Nanobody designs against a bacterial acylphosphatase

The target is a bacterial acylphosphatase: MEMYQSHLIVSGRVQGVFYRASCQDVAVKYGLNGWVKNLSTGDVEVLVQGEKEQIEKLIEWCKKGPPNAKVSDVKIEWQEMSEEINGFSVR

The starting nanobody, numbered sequentially along its chain, is: EVQLVESGGGLVQPGGSLRLSCVGSGRTFSDLAHGWYRQAPGQEPEFLARIYNPTYTIYADSVKGRFTISRDLAKSTVYLQMDYLKPEDTAVYYCNAFDDDVVTLAWGQGTQVTVSS

Predicted structure:
């Protein structure tokens, strides 16, 4: 299977609502690797690696987030694979 | 400051059911997320289920369809309903609570579940 990488910046009311924990749960469900973290700007940053279709499913979830989130934007950048990450962590 | 106490474990026959309770104390129960884990002797802890405010739930594949996590905010209690129990469900069951930074604030002391004839 060909591996892909995507970098996401999620904006809105996305910190303090369990966005990162929920994102990790969804990524693990889809067999995706990478990480998610809060930025000092108030945004959430995601780096995700895996099968393209599964990454696309995570991206669609990211546009909604968990119930208490209010996502206003998801900026998506597909990239060349960096070093392979094992697992999906919250940073 | 956050304390959790599990209860409801015991001996049950295969195919039976149990409901575990995890009673929290402290100031912020409704602001936390909660999870259930189990550990059999000599094994790594296994994630079972997690609940986020208000009713967002996640389950491990190994228990999906048999276990249900829920909570009663008025009682500061998280529940794990376990149905169709099997001998391999035998373990000590733990609840935890964590905040938005995914920092575990507390673990309970555990409640033993034994599934045997």
């Amino acid at each position: 299977m060909e591996m892909y990488q995507s970098h996401l910046i999620v904006s809105g009311r996305v910190q303090g609502v369990f966005y990162r924990a929920s994102c990790q749960d969804v990524a693990v469900k889809y067999g995706l690797n990478g990480w998610v973290k809060n930025l000092s700007t108030g945004d959430v940053e995601v780096l995700v690696q895996g099968e393209k279709e599964q990454i696309e499913k995570l991206i669609e979830w990211c546009k909604k987030g968990p119930p208490n989130a209010k996502v206003s934007d998801v900026k998506i950048e597909w990239q060349e694979m960096s070093e392979e990450i094992n697992g999906f962590s919250v940073r | 400051e956050v304390q959790l106490v599990e209860s409801g474990g015991g001996l049950v026959q295969p195919g039976g059911s149990l409901r575990l309770s995890c009673v929290g104390s402290g100031r912020t129960f409704s602001d936390l997320a909660h999870g259930w884990y189990r550990q059999a002797p000599g094994q790594e802890p296994e994630f079972l289920a997690r609940i986020y405010n208000p009713t967002y739930t996640i389950y491990a594949d190994s228990v999906k369809g048999r276990f249900t996590i829920s909570r009663d905010l008025a009682k500061s209690t998280v529940y794990l309903q376990m149905d169709y129990l099997k001998p391999e469900d035998t373990a000590v069951y733990y609840c935890n609570a964590f905040d938005d930074d995914v920092v575990t604030l507390a673990w309970g002391q555990g409640t033993q579940v034994t599934v045997s004839s």

All structures and binding outcomes here are computed predictions, not measurements.

The binder's Y56, in CDR2, rests against target S22 and P67 and hydrogen-bonds to target W61. Is Y56D predicted to be tolerated without loss of affinity? No, predicted affinity falls, and the model cannot place the variant reliably. Aspartate probably lacks the reach and broad ring needed to cover this patch. The starting design remains the parent, the best design so far.

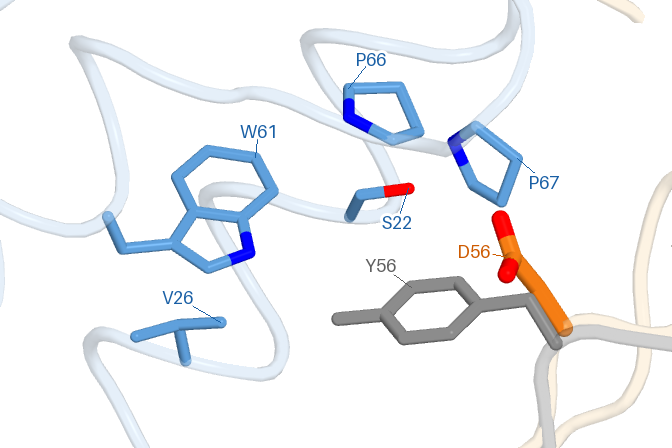
Y56D near target S22, W61 and P67, with the old side chain gray, the new one orange and target residues blue. These views use one predicted model apiece and draw its polar contacts as dashes; the text counts only contacts that most of the models share.

N53, also in CDR2, only grazes target N68. Is N53D likely to improve, impair or maintain binding? It likely improves it, and this design becomes the parent. Aspartate adds a negative charge at nearly the same size but makes the same glancing contact, so the contacts do not explain the gain.

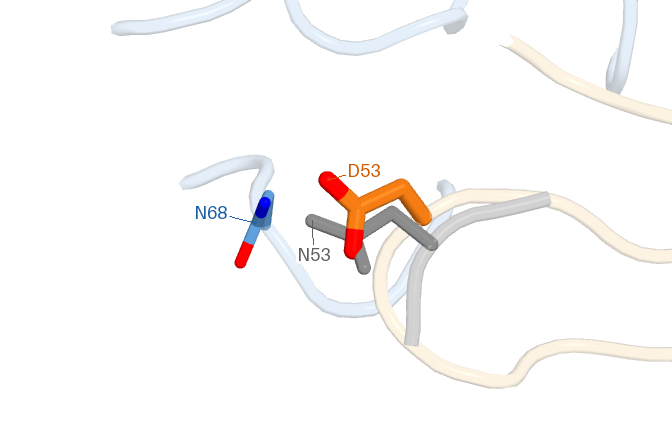
N53D beside target N68.

In CDR3, D100 hydrogen-bonds to the backbone of target G16, V17 and F18 and lies against G16 and F18. It also holds target R20 through a salt bridge and its own backbone. Is the D100S variant predicted to bind more tightly than the parent? No, predicted binding is much weaker, with no dependable pose, and the edit is dropped. This parent seems to rely on the carboxylate as an anchor, a role that short, neutral serine cannot fill.

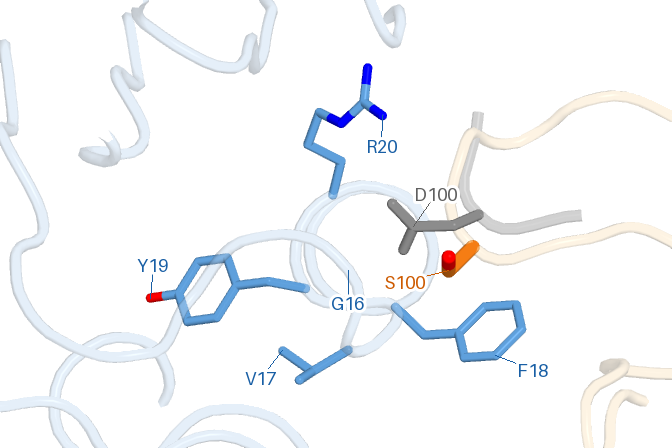
D100S beside the target stretch from G16 to R20.

Binder D53 brushes target N68, while V102 in CDR3 sits against target A21 and V90. Do D53N and V102Q together reduce predicted affinity? Yes, sharply, and no convincing complex emerges. Undoing the helpful aspartate probably costs something, and polar glutamine may suit the nonpolar patch poorly, though the edits' shares are uncertain. Neither is kept.

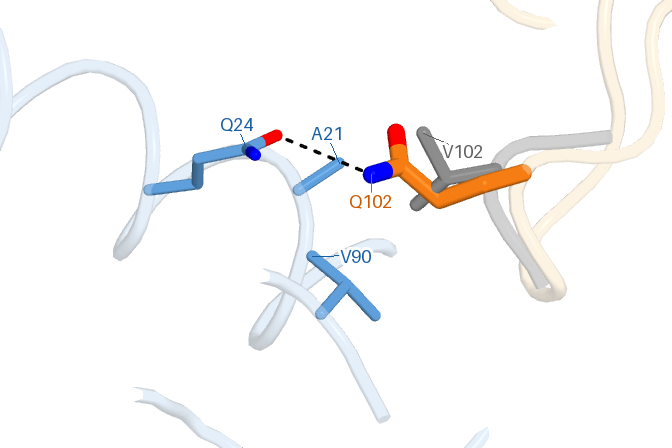
V102Q near target A21, Q24 and V90.

I58, in CDR2, leans on target D25. Can you tell me whether I58P improves or worsens modelled binding? It worsens it, leaving the pose uncertain, so isoleucine stays. Proline restricts the backbone and removes its amide hydrogen, which may distort this part of the binder.

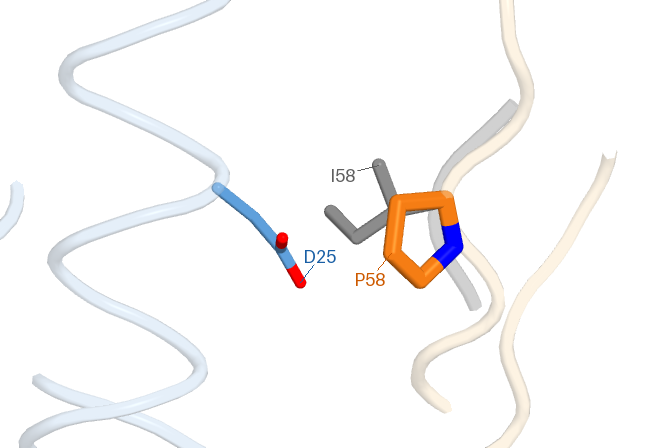
I58P beside target D25.

R50, in CDR2, forms a salt bridge with target D25. Does R50K tend to improve or spoil predicted binding? It seems to do neither. Lysine keeps the salt bridge, suggesting that either long, positive side chain can serve. The parent retains arginine.

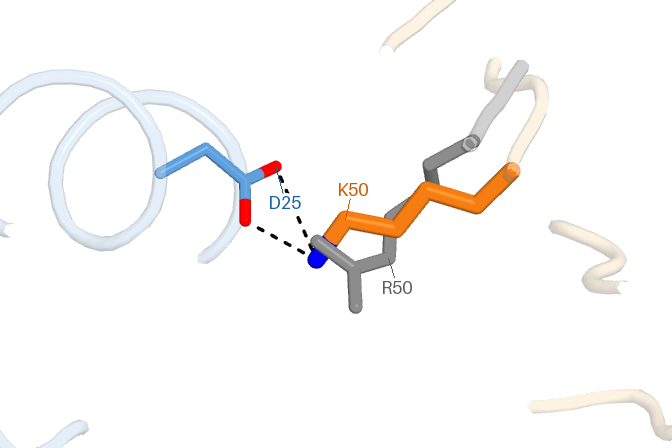
R50K beside target D25.

The binder's F98, in CDR3, lies against target F18. Is F98I tolerated in the model without loss of affinity? Yes, and predicted affinity even improves greatly, making this the parent. Isoleucine only skims target F18 and A21, but contacts shift elsewhere. Framework F47 now meets target D25 and V28, and binder Y52 gains a hydrogen bond to the backbone of target S22. Binder D100 loses its hydrogen bonds to target G16, F18 and R20. The smaller side chain may let the nanobody settle differently against the target helix.

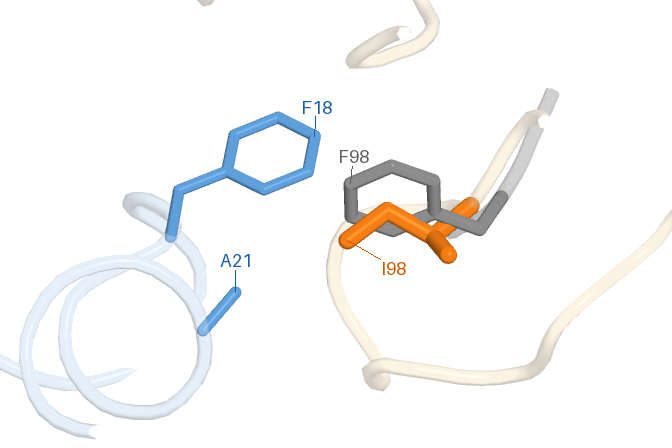
F98I near target F18 and A21.

Y52, in CDR2, covers target F18, A21 and S22, and hydrogen-bonds to D25 and the backbone of A21 and S22. Would you expect Y52L to improve, impair or maintain binding? It likely impairs it severely, and the model finds no trustworthy pose. Leucine offers neither the flat ring nor the hydroxyl, so both packing and hydrogen bonding probably suffer. Tyrosine stays.

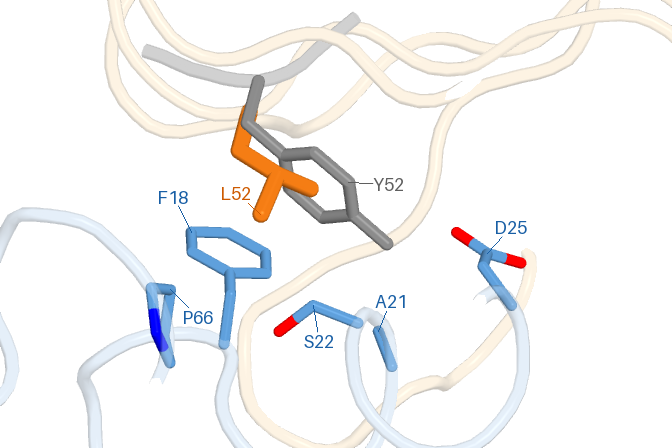
Y52L among target F18, A21, S22 and D25.

T55, in CDR2, has no consistent target contact, and binder D100 now just rests on target F18. Is a design with T55D and D100S predicted to bind more tightly than the parent? Yes, it is, and both edits are carried forward. D55 also makes no lasting contact, S100 fits against target G16 and F18, and binder D101 loses its salt bridge to target R20. Neither edit can be credited alone. Serine may be acceptable now because the aspartate's hydrogen-bond network had already gone with F98I.

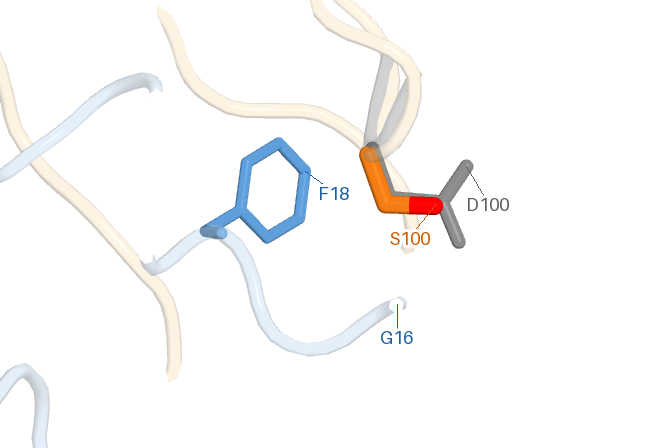
D100S near target G16 and F18.

Binder D53 lightly touches target P67 and N68, and binder S100 nestles against target G16 and F18. Do D53Q and S100K together reduce predicted affinity? Yes, they do, and both are discarded. Q53 grazes target F18 and N68, while K100 keeps the F18 contact but loses G16. A long, positive lysine may fit this loop poorly, or the lost charge at position 53 may matter.

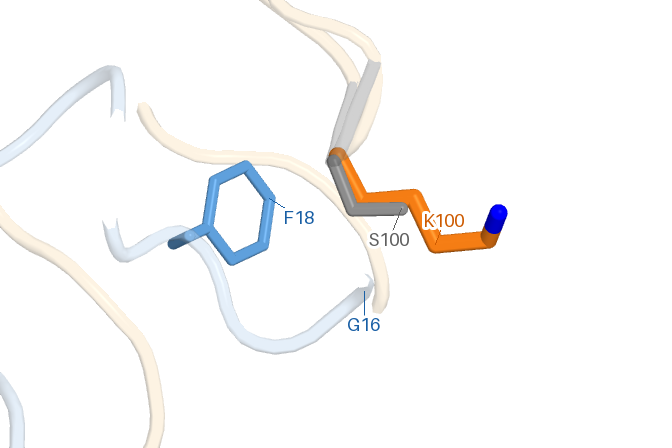
S100K near target G16 and F18.

A33, in CDR1, sits against target F18. Does A33P improve or worsen modelled binding? It worsens it, so alanine stays. Proline still meets F18, but binder P54 loses target P67 and binder S100 loses target G16. A stiffer backbone here may nudge the neighboring loops out of position.

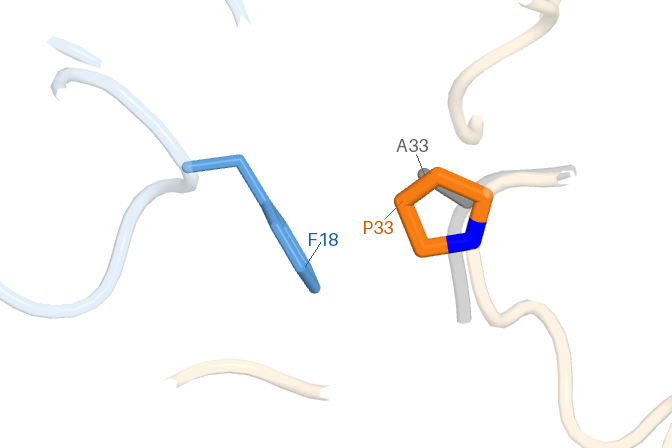
A33P beside target F18.

Binder V102 now fits against target R20, A21 and V90. Could you say whether V102I tends to improve or spoil predicted binding? It tends to spoil it badly, and valine is retained. Isoleucine touches the same residues, so the contacts leave the loss unexplained. The site may have little room for an extra carbon.

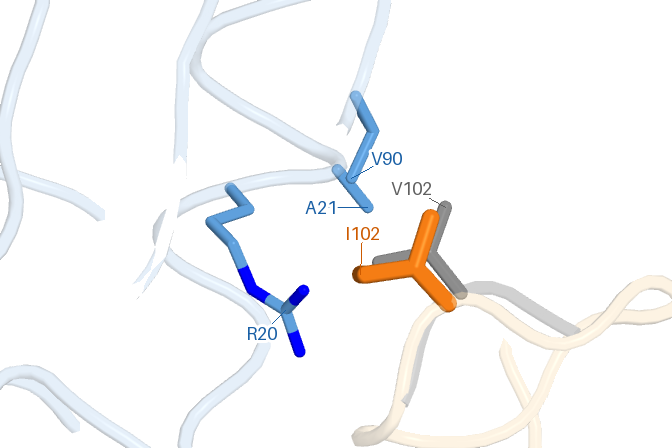
V102I among target R20, A21 and V90.

Binder I98 makes only light contact with target F18 and A21. Is the reversal I98F predicted to be tolerated without loss of affinity? No, predicted affinity drops steeply, and isoleucine stays. Phenylalanine presses on both residues, and binder D101 regains its salt bridge to target R20. However, framework F47 and D61 lose target D25 and K29, respectively, and binder V102 loses target R20. The ring seems to buy local contact at the expense of the wider fit.

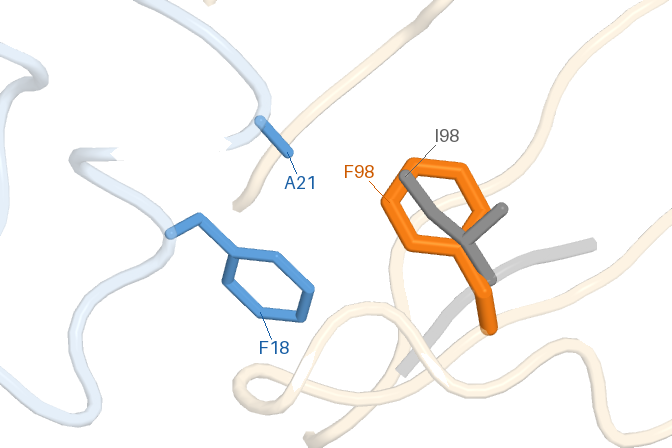
I98F near target F18 and A21.

Binder Y52 still lies across target F18, A21 and S22, with hydrogen bonds to D25 and the helix backbone. Is Y52F likely to improve, impair or maintain binding? It likely impairs it, and the parent stands. Phenylalanine preserves the packing but loses the hydrogen bonds, pointing to a role for the hydroxyl. The loss is milder than with leucine, so the ring probably contributes too.

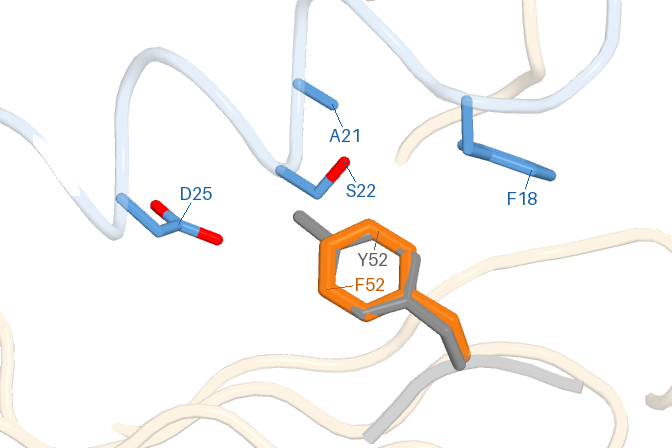
Y52F among target F18, A21, S22 and D25.

In CDR3, D101 just brushes target R20, and V102 contacts target R20, A21 and V90. Is a design with D101E and V102M predicted to bind more tightly than the parent? No, predicted binding is weaker, and neither edit is kept. The longer glutamate forms a salt bridge with R20, and methionine keeps valine's partners. Crowding at position 102 would agree with the glutamine and isoleucine designs, but either edit could be responsible.

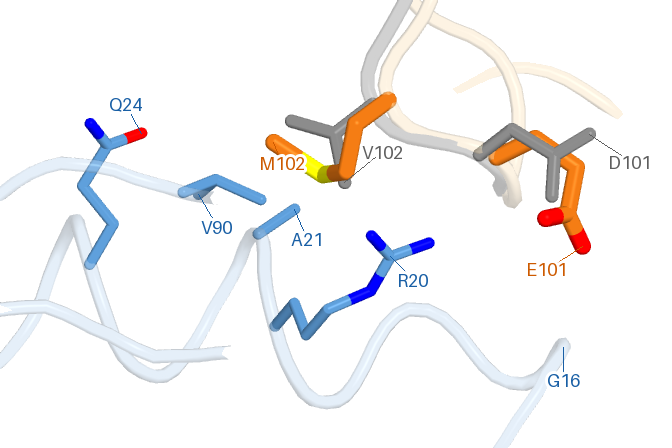
V102M and D101E near target R20, A21 and V90.

D99, in CDR3, makes only a faint contact with target F18. Does D99E reduce predicted affinity? Yes, heavily, and the model no longer settles on a pose, so the parent is unchanged. So small a contact does not explain the loss. The shorter aspartate may help shape the CDR3 loop.

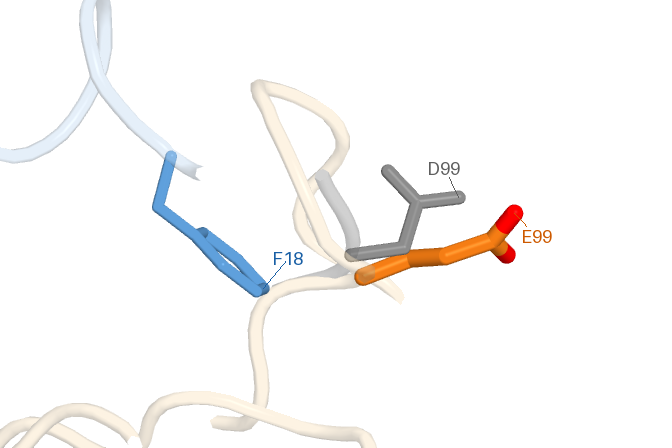
D99E laid onto the parent's pose, near target F18.

The best design overall carries N53D, T55D, F98I and D100S. It is predicted to bind far better than the start, with a confidently modelled interface.

Its sequence is: EVQLVESGGGLVQPGGSLRLSCVGSGRTFSDLAHGWYRQAPGQEPEFLARIYDPDYTIYADSVKGRFTISRDLAKSTVYLQMDYLKPEDTAVYYCNAIDSDVVTLAWGQGTQVTVSS

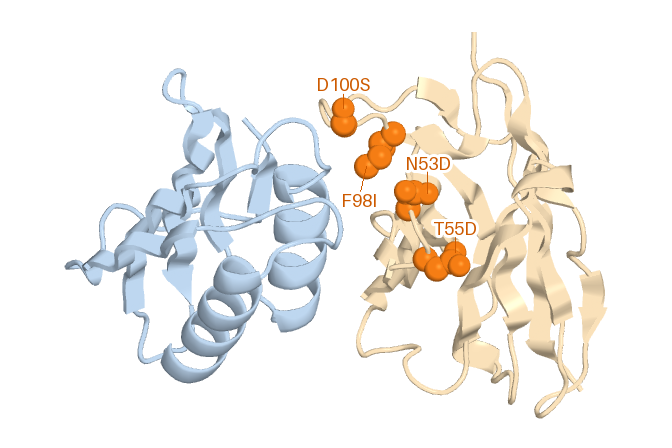
The final complex, with the target pale blue, the binder pale orange and side chains that differ from the start as orange spheres.

What does this target want from a binder? The predictions favor a CDR2 that grips the helix around target A21 to D25. That means tyrosine at binder position 52 for both ring and hydroxyl, arginine or lysine at 50 opposite target D25, and isoleucine over proline at 58. Tyrosine at 56 reaches target W61, P66 and P67, while framework F47 and D61 extend the interface to target D25 and K29.

Around target F18, they favor alanine at binder position 33 and isoleucine over phenylalanine at 98, with valine at 102 against target R20, A21 and V90. Aspartate is favored at 53 and 99 despite little contact. Serine at 100 is supported only alongside I98 and D55.

The predictions argue against proline at 33 or 58, replacing either interface tyrosine with the residues tried, and lengthening the side chains at 99 or 102. An added salt bridge to target R20 does not by itself signal a better design, and the overall fit appears to matter more.